Designing a minibinder against a bacterial gamma-butyrobetaine hydroxylase-like N-terminal domain-containing protein

Target sequence: MDHFPTKISANRTNRILTIEWDDGHVSQYPFGLLRAACPCASCRGGHEYMRSEPDEEVFEVNLPESPATRMKKLEAVGSYAITIEWEDGHHFGIFNWHYLRKLCPCEICRPSK

Starting minibinder, 67 residues: QREILESFKEILENAEKYRGGVHIVIFPAKGSSRPEILEFDIWTEEDLNEFKERLREMIEKLEKELQ

Folding the sequences together gives this model.
């Protein structure tokens, strides 16, 4: 069952994007994870939109604080996604709700082991 | 639903902690309408006051819907 967010908040000081979902679940995404998981063509070597779920490898990447992981802008795309512009000018990724839910790094969504 | 409404009221009561952030608030659809999406980039006191006022309006709409 697909879930819909009720609130999405980006805290630039803590560098966390928080999504509250309609089922009561709360997801917290470090900006480094969001940048590593960017679904755009340039980030995925031209394979954009070929996968509906993030690669497992993105959870192992620890992208450091830099202009590439500083959020400049966060905007809704219709009623189905967000787009993020980073301070290095990158802004091509469209993160739909299904993708974001699968990207949730919490223990419930991504059990250890 | 009522849990969503209570969440929005809690956001309003704690609005000061949203300063310096970018927020998207998605309100449930009424009947067959698409959800209403409000976007806020909160830097100034005026930005924060606008956030609070818009949130109050949407809470009132949701309360009427639940009556």
């Amino acid at each position: 069952m697909d879930h819909f967010p009720t609130k999405i908040s980006a805290n630039r000081t803590n560098r966390i994007l928080t999504i509250e979902w309609d089922d009561g679940h709360v997801s917290q995404y470090p900006f480094g994870l969001l940048r590593a998981a960017c679904p755009c063509a340039s980030c995925r070597g031209g394979h954009e939109y070929m996968r509906s779920e993030p690669d497992e490898e993105v959870f192992e990447v620890n992208l450091p604080e830099s202009p590439a992981t500083r959020m400049k802008k966060l905007e809704a795309v219709g009623s189905y996604a967000i787009t993020i512009e980073w301070e290095d000018g990158h802004h091509f990724g469209i993160f739909n709700w299904h993708y974001l839910r699968k990207l949730c790094p919490c223990e419930i969504c991504r059990p250890s082991k | 639903q009522r849990e969503i409404l209570e969440s929005f009221k809690e956001i309003l009561e704690n609005a000061e902690k949203y300063r310096g952030g970018v927020h998207i608030v998605i309100f449930p659809a009424k009947g067959s309408s698409r959800p209403e999406i409000l976007e806020f980039d909160i830097w100034t006191e005026e930005d924060l006051n606008e956030f609070k006022e818009r949130l109050r309006e949407m809470i009132e709409k949701l309360e009427k819907e639940l009556q």

The site centers on the target's strand from Thr6 to Asn11, flanked by loop residues Phe4, Pro5, Arg12 and Thr13. It also takes in Glu20, Trp97 and much of the stretch from Met71 to Ile82, mixing hydrophobic and charged side chains.

All structures here are predicted, and every binding outcome is computed from them, not measured. Each round changes the parent, the best design so far. The first parent is the starting design, which cannot be placed reliably on the target.

Round 1. Problem: What happens when Val25Thr and Ile26Tyr enter the binder's first strand? Solution: Predicted binding is reduced, and the pair is dropped. Neither design has a dependable placement, so contacts cannot explain the loss. Threonine adds polarity and tyrosine adds bulk, either of which might disturb a hydrophobic strand.

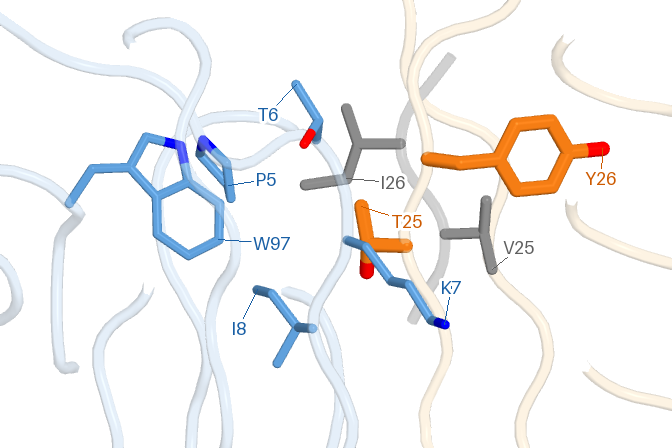
Val25Thr and Ile26Tyr, with old side chains in gray, new ones in orange, and target Pro5, Thr6, Lys7, Ile8 and Trp97 in blue. In every panel, a dashed line is a polar contact in that particular model; the text goes by what most predictions agree on, which may be fewer bonds.

Round 2. Problem: How does the binder fare with Ile24Tyr in its first strand and Glu39Phe in its second? Solution: The pair is computed to be unfavorable, so the parent stays. Two aromatic rings replace a branched hydrophobic side chain and a negative charge, but the binding geometry is too uncertain to show which matters.

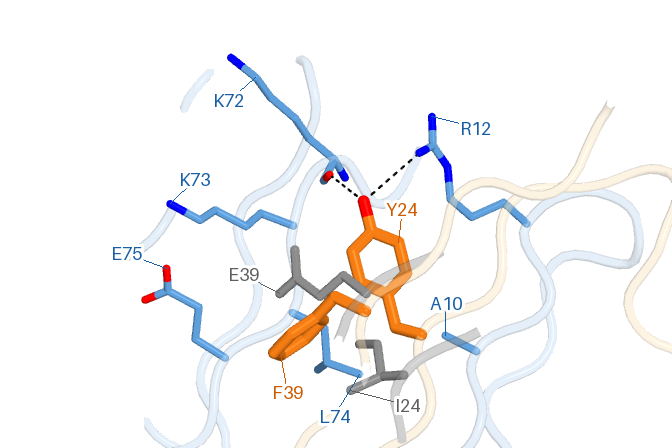
Ile24Tyr and Glu39Phe near target Ala10, Arg12 and Lys72 to Glu75, with the old binder overlaid on the new pose.

Round 3. Problem: What does Ser7Arg do in the binder's first helix? Solution: Predicted binding is essentially unchanged, and the parent is retained. Serine had no reliable position against the target. The long, positive arginine only grazes target Thr6 and Lys7, perhaps too lightly to count.

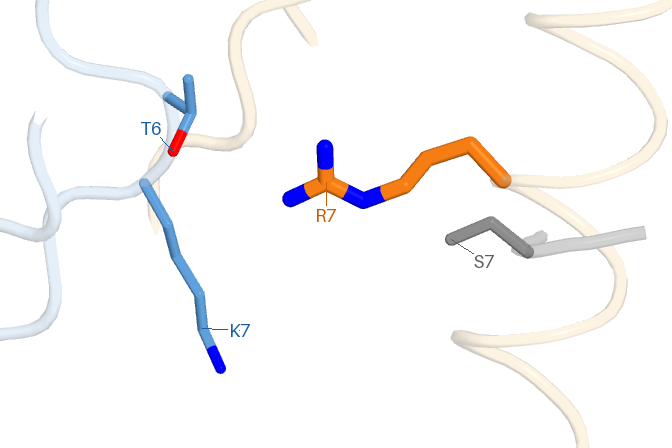
Ser7Arg beside target Thr6 and Lys7, with the old binder superimposed on the new pose.

Round 4. Problem: Does Ile11Phe, in the same helix, make a difference? Solution: The modelled interface is about as good as before, so isoleucine stays. The side chain becomes larger and aromatic while remaining hydrophobic, and no trustworthy contacts emerge for either version.

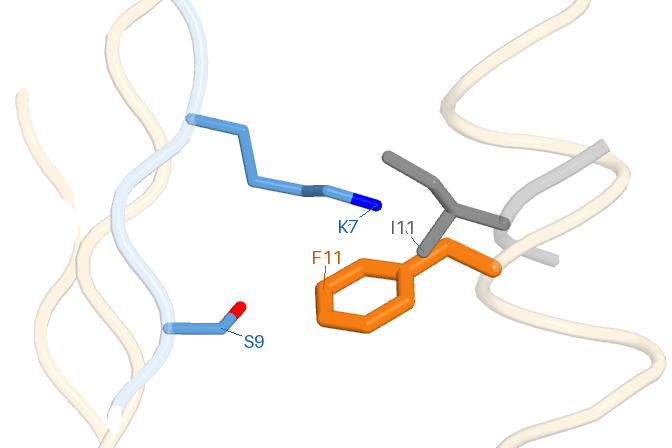
Ile11Phe with target Lys7 and Ser9.

Round 5. Problem: What follows from His23Met and Ile26Ser in the binder's first strand? Solution: The pair is computed to be roughly neutral and is not kept. Where the parent's contacts were uncertain, Met23 now brushes target Ile8 and Ser9, and the small, polar Ser26 brushes target Thr6. Such glancing contacts probably add little.

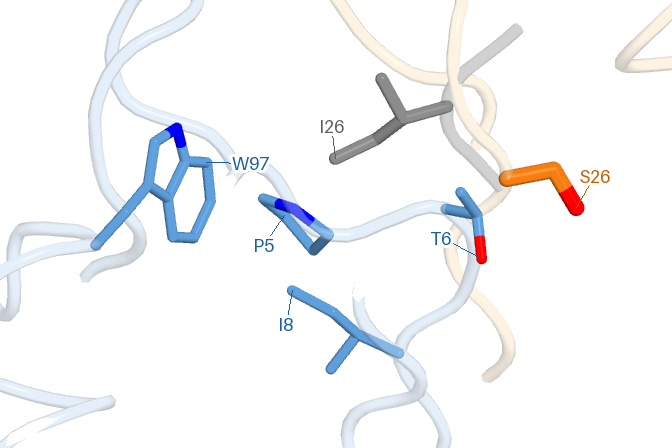
Ile26Ser with target Pro5, Thr6, Ile8 and Trp97.

Round 6. Problem: How do the binder loop changes Ile37Asp and Trp43Met compare with the parent? Solution: They leave predicted binding about level, and neither is adopted. The old residues could not be placed reliably. The new negative charge of Asp37 finds no consistent target partner, while the flexible Met43 only skims target Arg12.

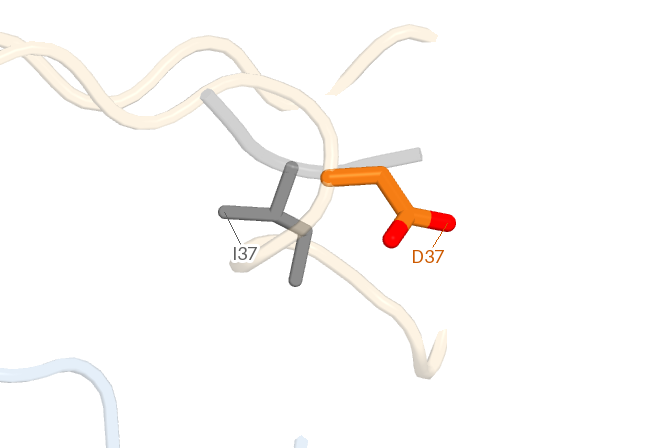
Ile37Asp, with the old binder overlaid on the new pose and no target residue near enough to draw.

Round 7. Problem: What comes of Gly20Lys, in the loop before the binder's first strand, together with Ile26His? Solution: The combination is predicted to weaken binding and is discarded. It puts a positive charge in a flexible loop and a polar ring in the strand. With no reliable contacts before or after, the cause remains open.

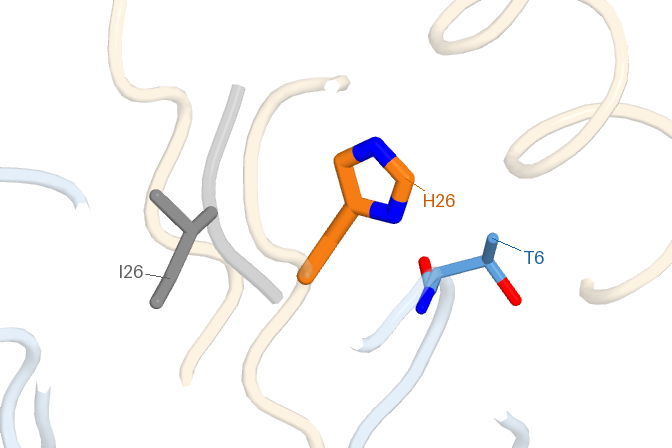
Ile26His near target Thr6, with the old binder superimposed on the new pose.

Round 8. Problem: What if Val22Asp and Ile26Lys place charges in the binder's first strand? Solution: The modelled interface deteriorates, and the parent stands. Neither model gives dependable contacts. Aspartate generally suits strands poorly, and either charge would be costly to bury, but these are only possible reasons.

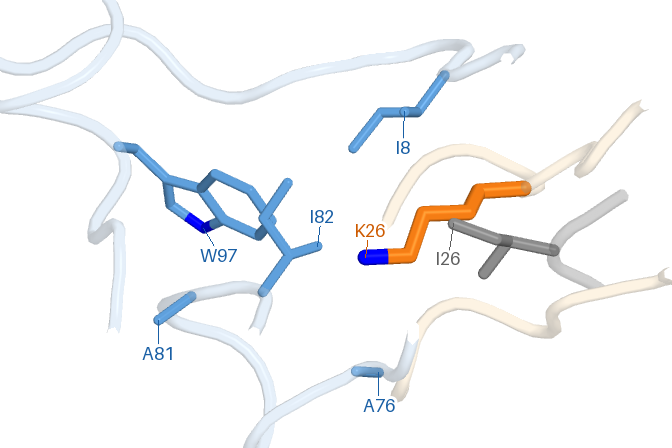
Ile26Lys with target Ile8, Ala76, Ala81, Ile82 and Trp97, the old binder overlaid on the new pose.

Round 9. Problem: What is the effect of Phe8Leu in the binder's first helix? Solution: Predicted binding hardly moves, so phenylalanine remains. Its contacts were unresolved, and the smaller leucine makes no lasting contact with the target, suggesting that this position contributes little directly.

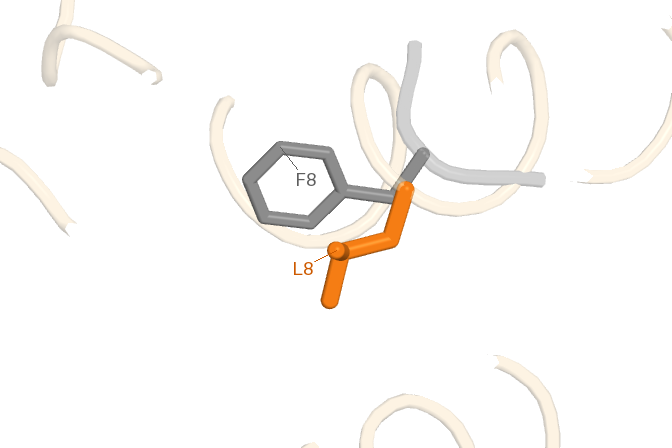
Phe8Leu, with the old binder superimposed on the new pose and no target residue within drawing range.

Round 10. Problem: How does the binder's first strand respond to Ile24Glu and Val25Ala? Solution: These changes are computed to be unfavorable and are left behind. Both remove branched hydrophobic side chains that favor strands. Poorer packing or a less stable strand is plausible, although neither complex is defined well enough to tell.

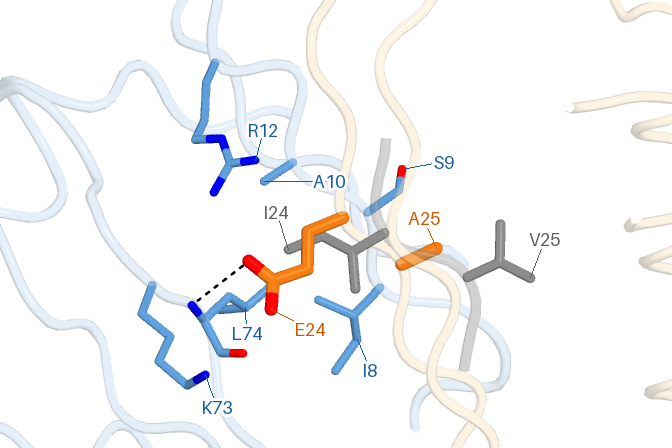
Ile24Glu and Val25Ala with target Ile8 to Ala10, Arg12, Lys73 and Leu74, the old binder overlaid on the new pose.

Round 11. Problem: What happens when Gly20Glu and Gly21Gln replace neighboring glycines in the binder's loop? Solution: Predicted binding is about the same, and the parent is kept. Replacing glycines usually restricts a backbone, but the binder's placement stays uncertain and offers no contacts to interpret.

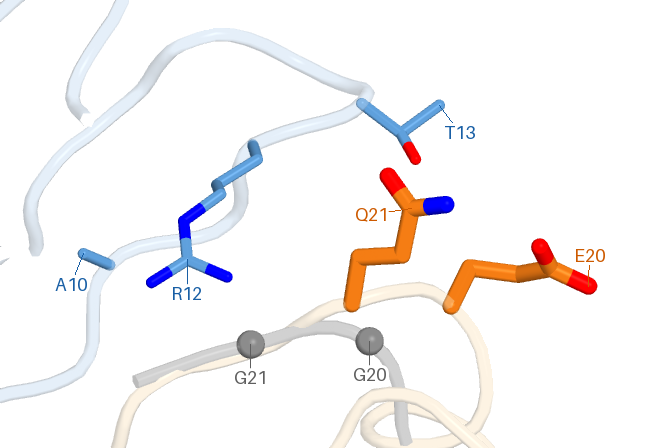
Gly20Glu and Gly21Gln near target Ala10, Arg12 and Thr13.

Round 12. Problem: Does Ser33Asn, in the loop between the binder's strands, alter the picture? Solution: It is computed to be about neutral and is not carried forward. One small polar side chain replaces another, and neither can be assigned a target partner with confidence.

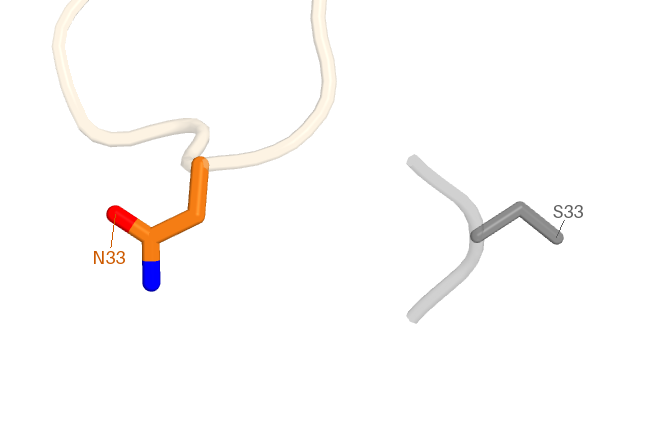
Ser33Asn, with the old binder overlaid on the new pose and no target residue close enough to show.

Round 13. Problem: What does the binder loop change Gly20Glu do alone? Solution: It is predicted to strengthen binding, and this design becomes the parent. Glycine had no reliable placement, whereas binder Glu20 makes a backbone hydrogen bond to target Thr13. The benefit may therefore come from loop shape more than charge. Since round 11 included the same change without a gain, Gly21Gln appears to cancel it, perhaps because the loop needs glycine's freedom there.

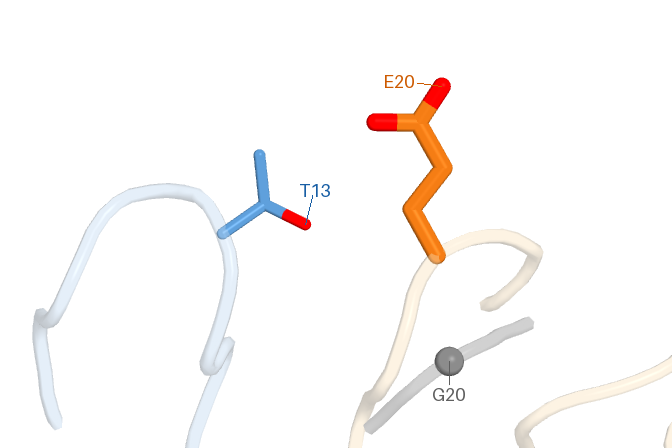
Gly20Glu beside target Thr13.

Round 14. Problem: How do Glu39Asn and Asp41Pro in the binder's second strand affect the new parent? Solution: The modelled interface deteriorates sharply, and both are rejected. In the parent, Glu39 hydrogen-bonds to the backbone of target Ala76, and Asp41 forms a salt bridge with target Arg12. The variant loses both acidic groups and can no longer be placed reliably. Proline also lacks a backbone hydrogen-bond donor and may distort the strand, but neither change is tested alone.

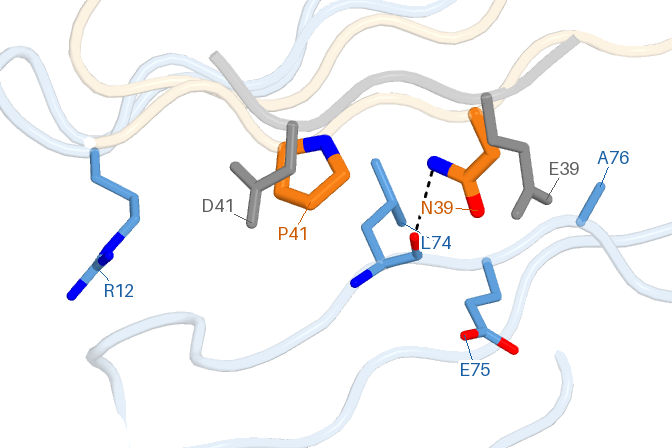
Glu39Asn and Asp41Pro with target Arg12, Leu74, Glu75 and Ala76.

Round 15. Problem: What results from pairing Ser7Arg in the binder's first helix with Ile26Leu in its first strand? Solution: Predicted binding is improved, and both join Gly20Glu in the parent. Ser7 had no consistent target contact, while Arg7 hydrogen-bonds to target Thr6 and forms a salt bridge with target Glu20. Ile26 only grazed target Thr6, whereas Leu26 rests against target Lys7, whose long side chain offers hydrophobic surface. Meanwhile, binder Ile24 loses its packing against that lysine, and binder Gly21 loses a backbone hydrogen bond to target Arg12. Ser7Arg was neutral in round 3, so the gain may come from Leu26, or from arginine acting in its new surroundings.

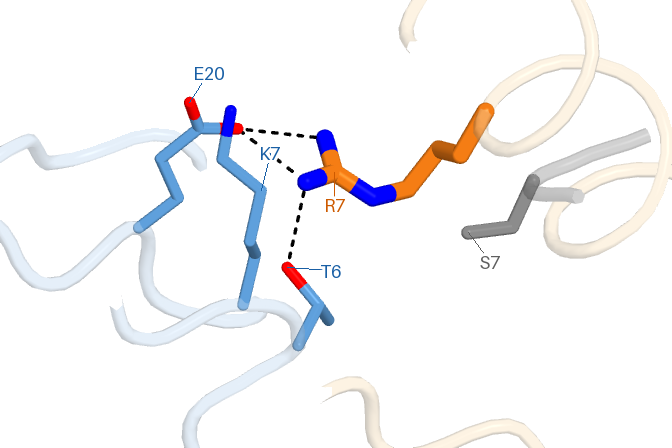
Ser7Arg with target Thr6, Lys7 and Glu20.

Round 16. Problem: What do Val22Ser and Val25Ile do in the binder's first strand? Solution: They are computed to be strongly favorable, and both are kept. Val22 lay against target Asn11, while the smaller Ser22 only brushes target Ala10, Asn11 and Arg12. Ile25 retains valine's backbone hydrogen bond with target Ile8 and, being one carbon larger, also packs against target Leu74, Glu75 and Ala76. Binder His23 gains packing with target Ala10 and Met71, although binder Arg7 now lies near the like charge of target Lys7. A closer fit along the strand may explain the gain, but the credit cannot be divided between the changes.

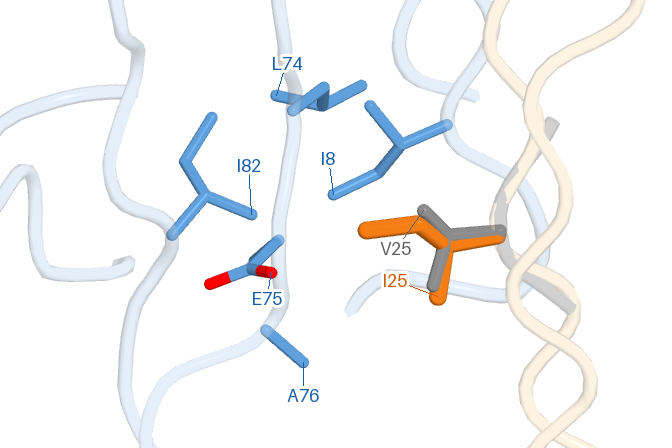
Val25Ile with target Ile8, Leu74, Glu75, Ala76 and Ile82.

The best design comes from round 16 and carries Ser7Arg, Gly20Glu, Val22Ser, Val25Ile and Ile26Leu. Its predicted binding is far better than the start's, and its interface is modelled with confidence.

Final sequence: QREILERFKEILENAEKYREGSHIILFPAKGSSRPEILEFDIWTEEDLNEFKERLREMIEKLEKELQ

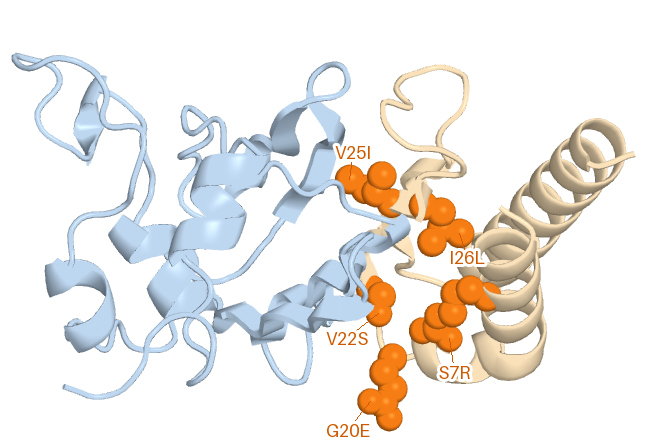
The whole final complex, with the target in pale blue, the binder in pale orange and side chains that differ from the start as orange spheres.

What does this target want from a binder? The predictions favor a strand that pairs with the target's backbone: binder Gly21, His23, Ile25 and Phe27 hydrogen-bond to target Arg12, Ala10, Ile8 and Thr6, respectively. Side chains then cover the neighboring surface. The His23 ring reaches target Met71, Lys73 and Leu74, the branched hydrophobic Ile25 covers target Leu74 to Ala76, and the aromatic Phe27 sits among target Phe4, Pro5, Ile8 and Trp97.

Around that strand, the predictions favor a binder with glutamate at 20 beside glycine at 21, a small serine at 22 in company with Ile25, and leucine at 26 together with an arginine at 7 that reaches target Glu20. They argue against replacing the acidic residues at binder positions 39 and 41 with asparagine and proline. They also mostly disfavor polar or charged replacements at binder positions 24 to 26, though these were tried only in paired changes, and the pair containing Ser26 was neutral.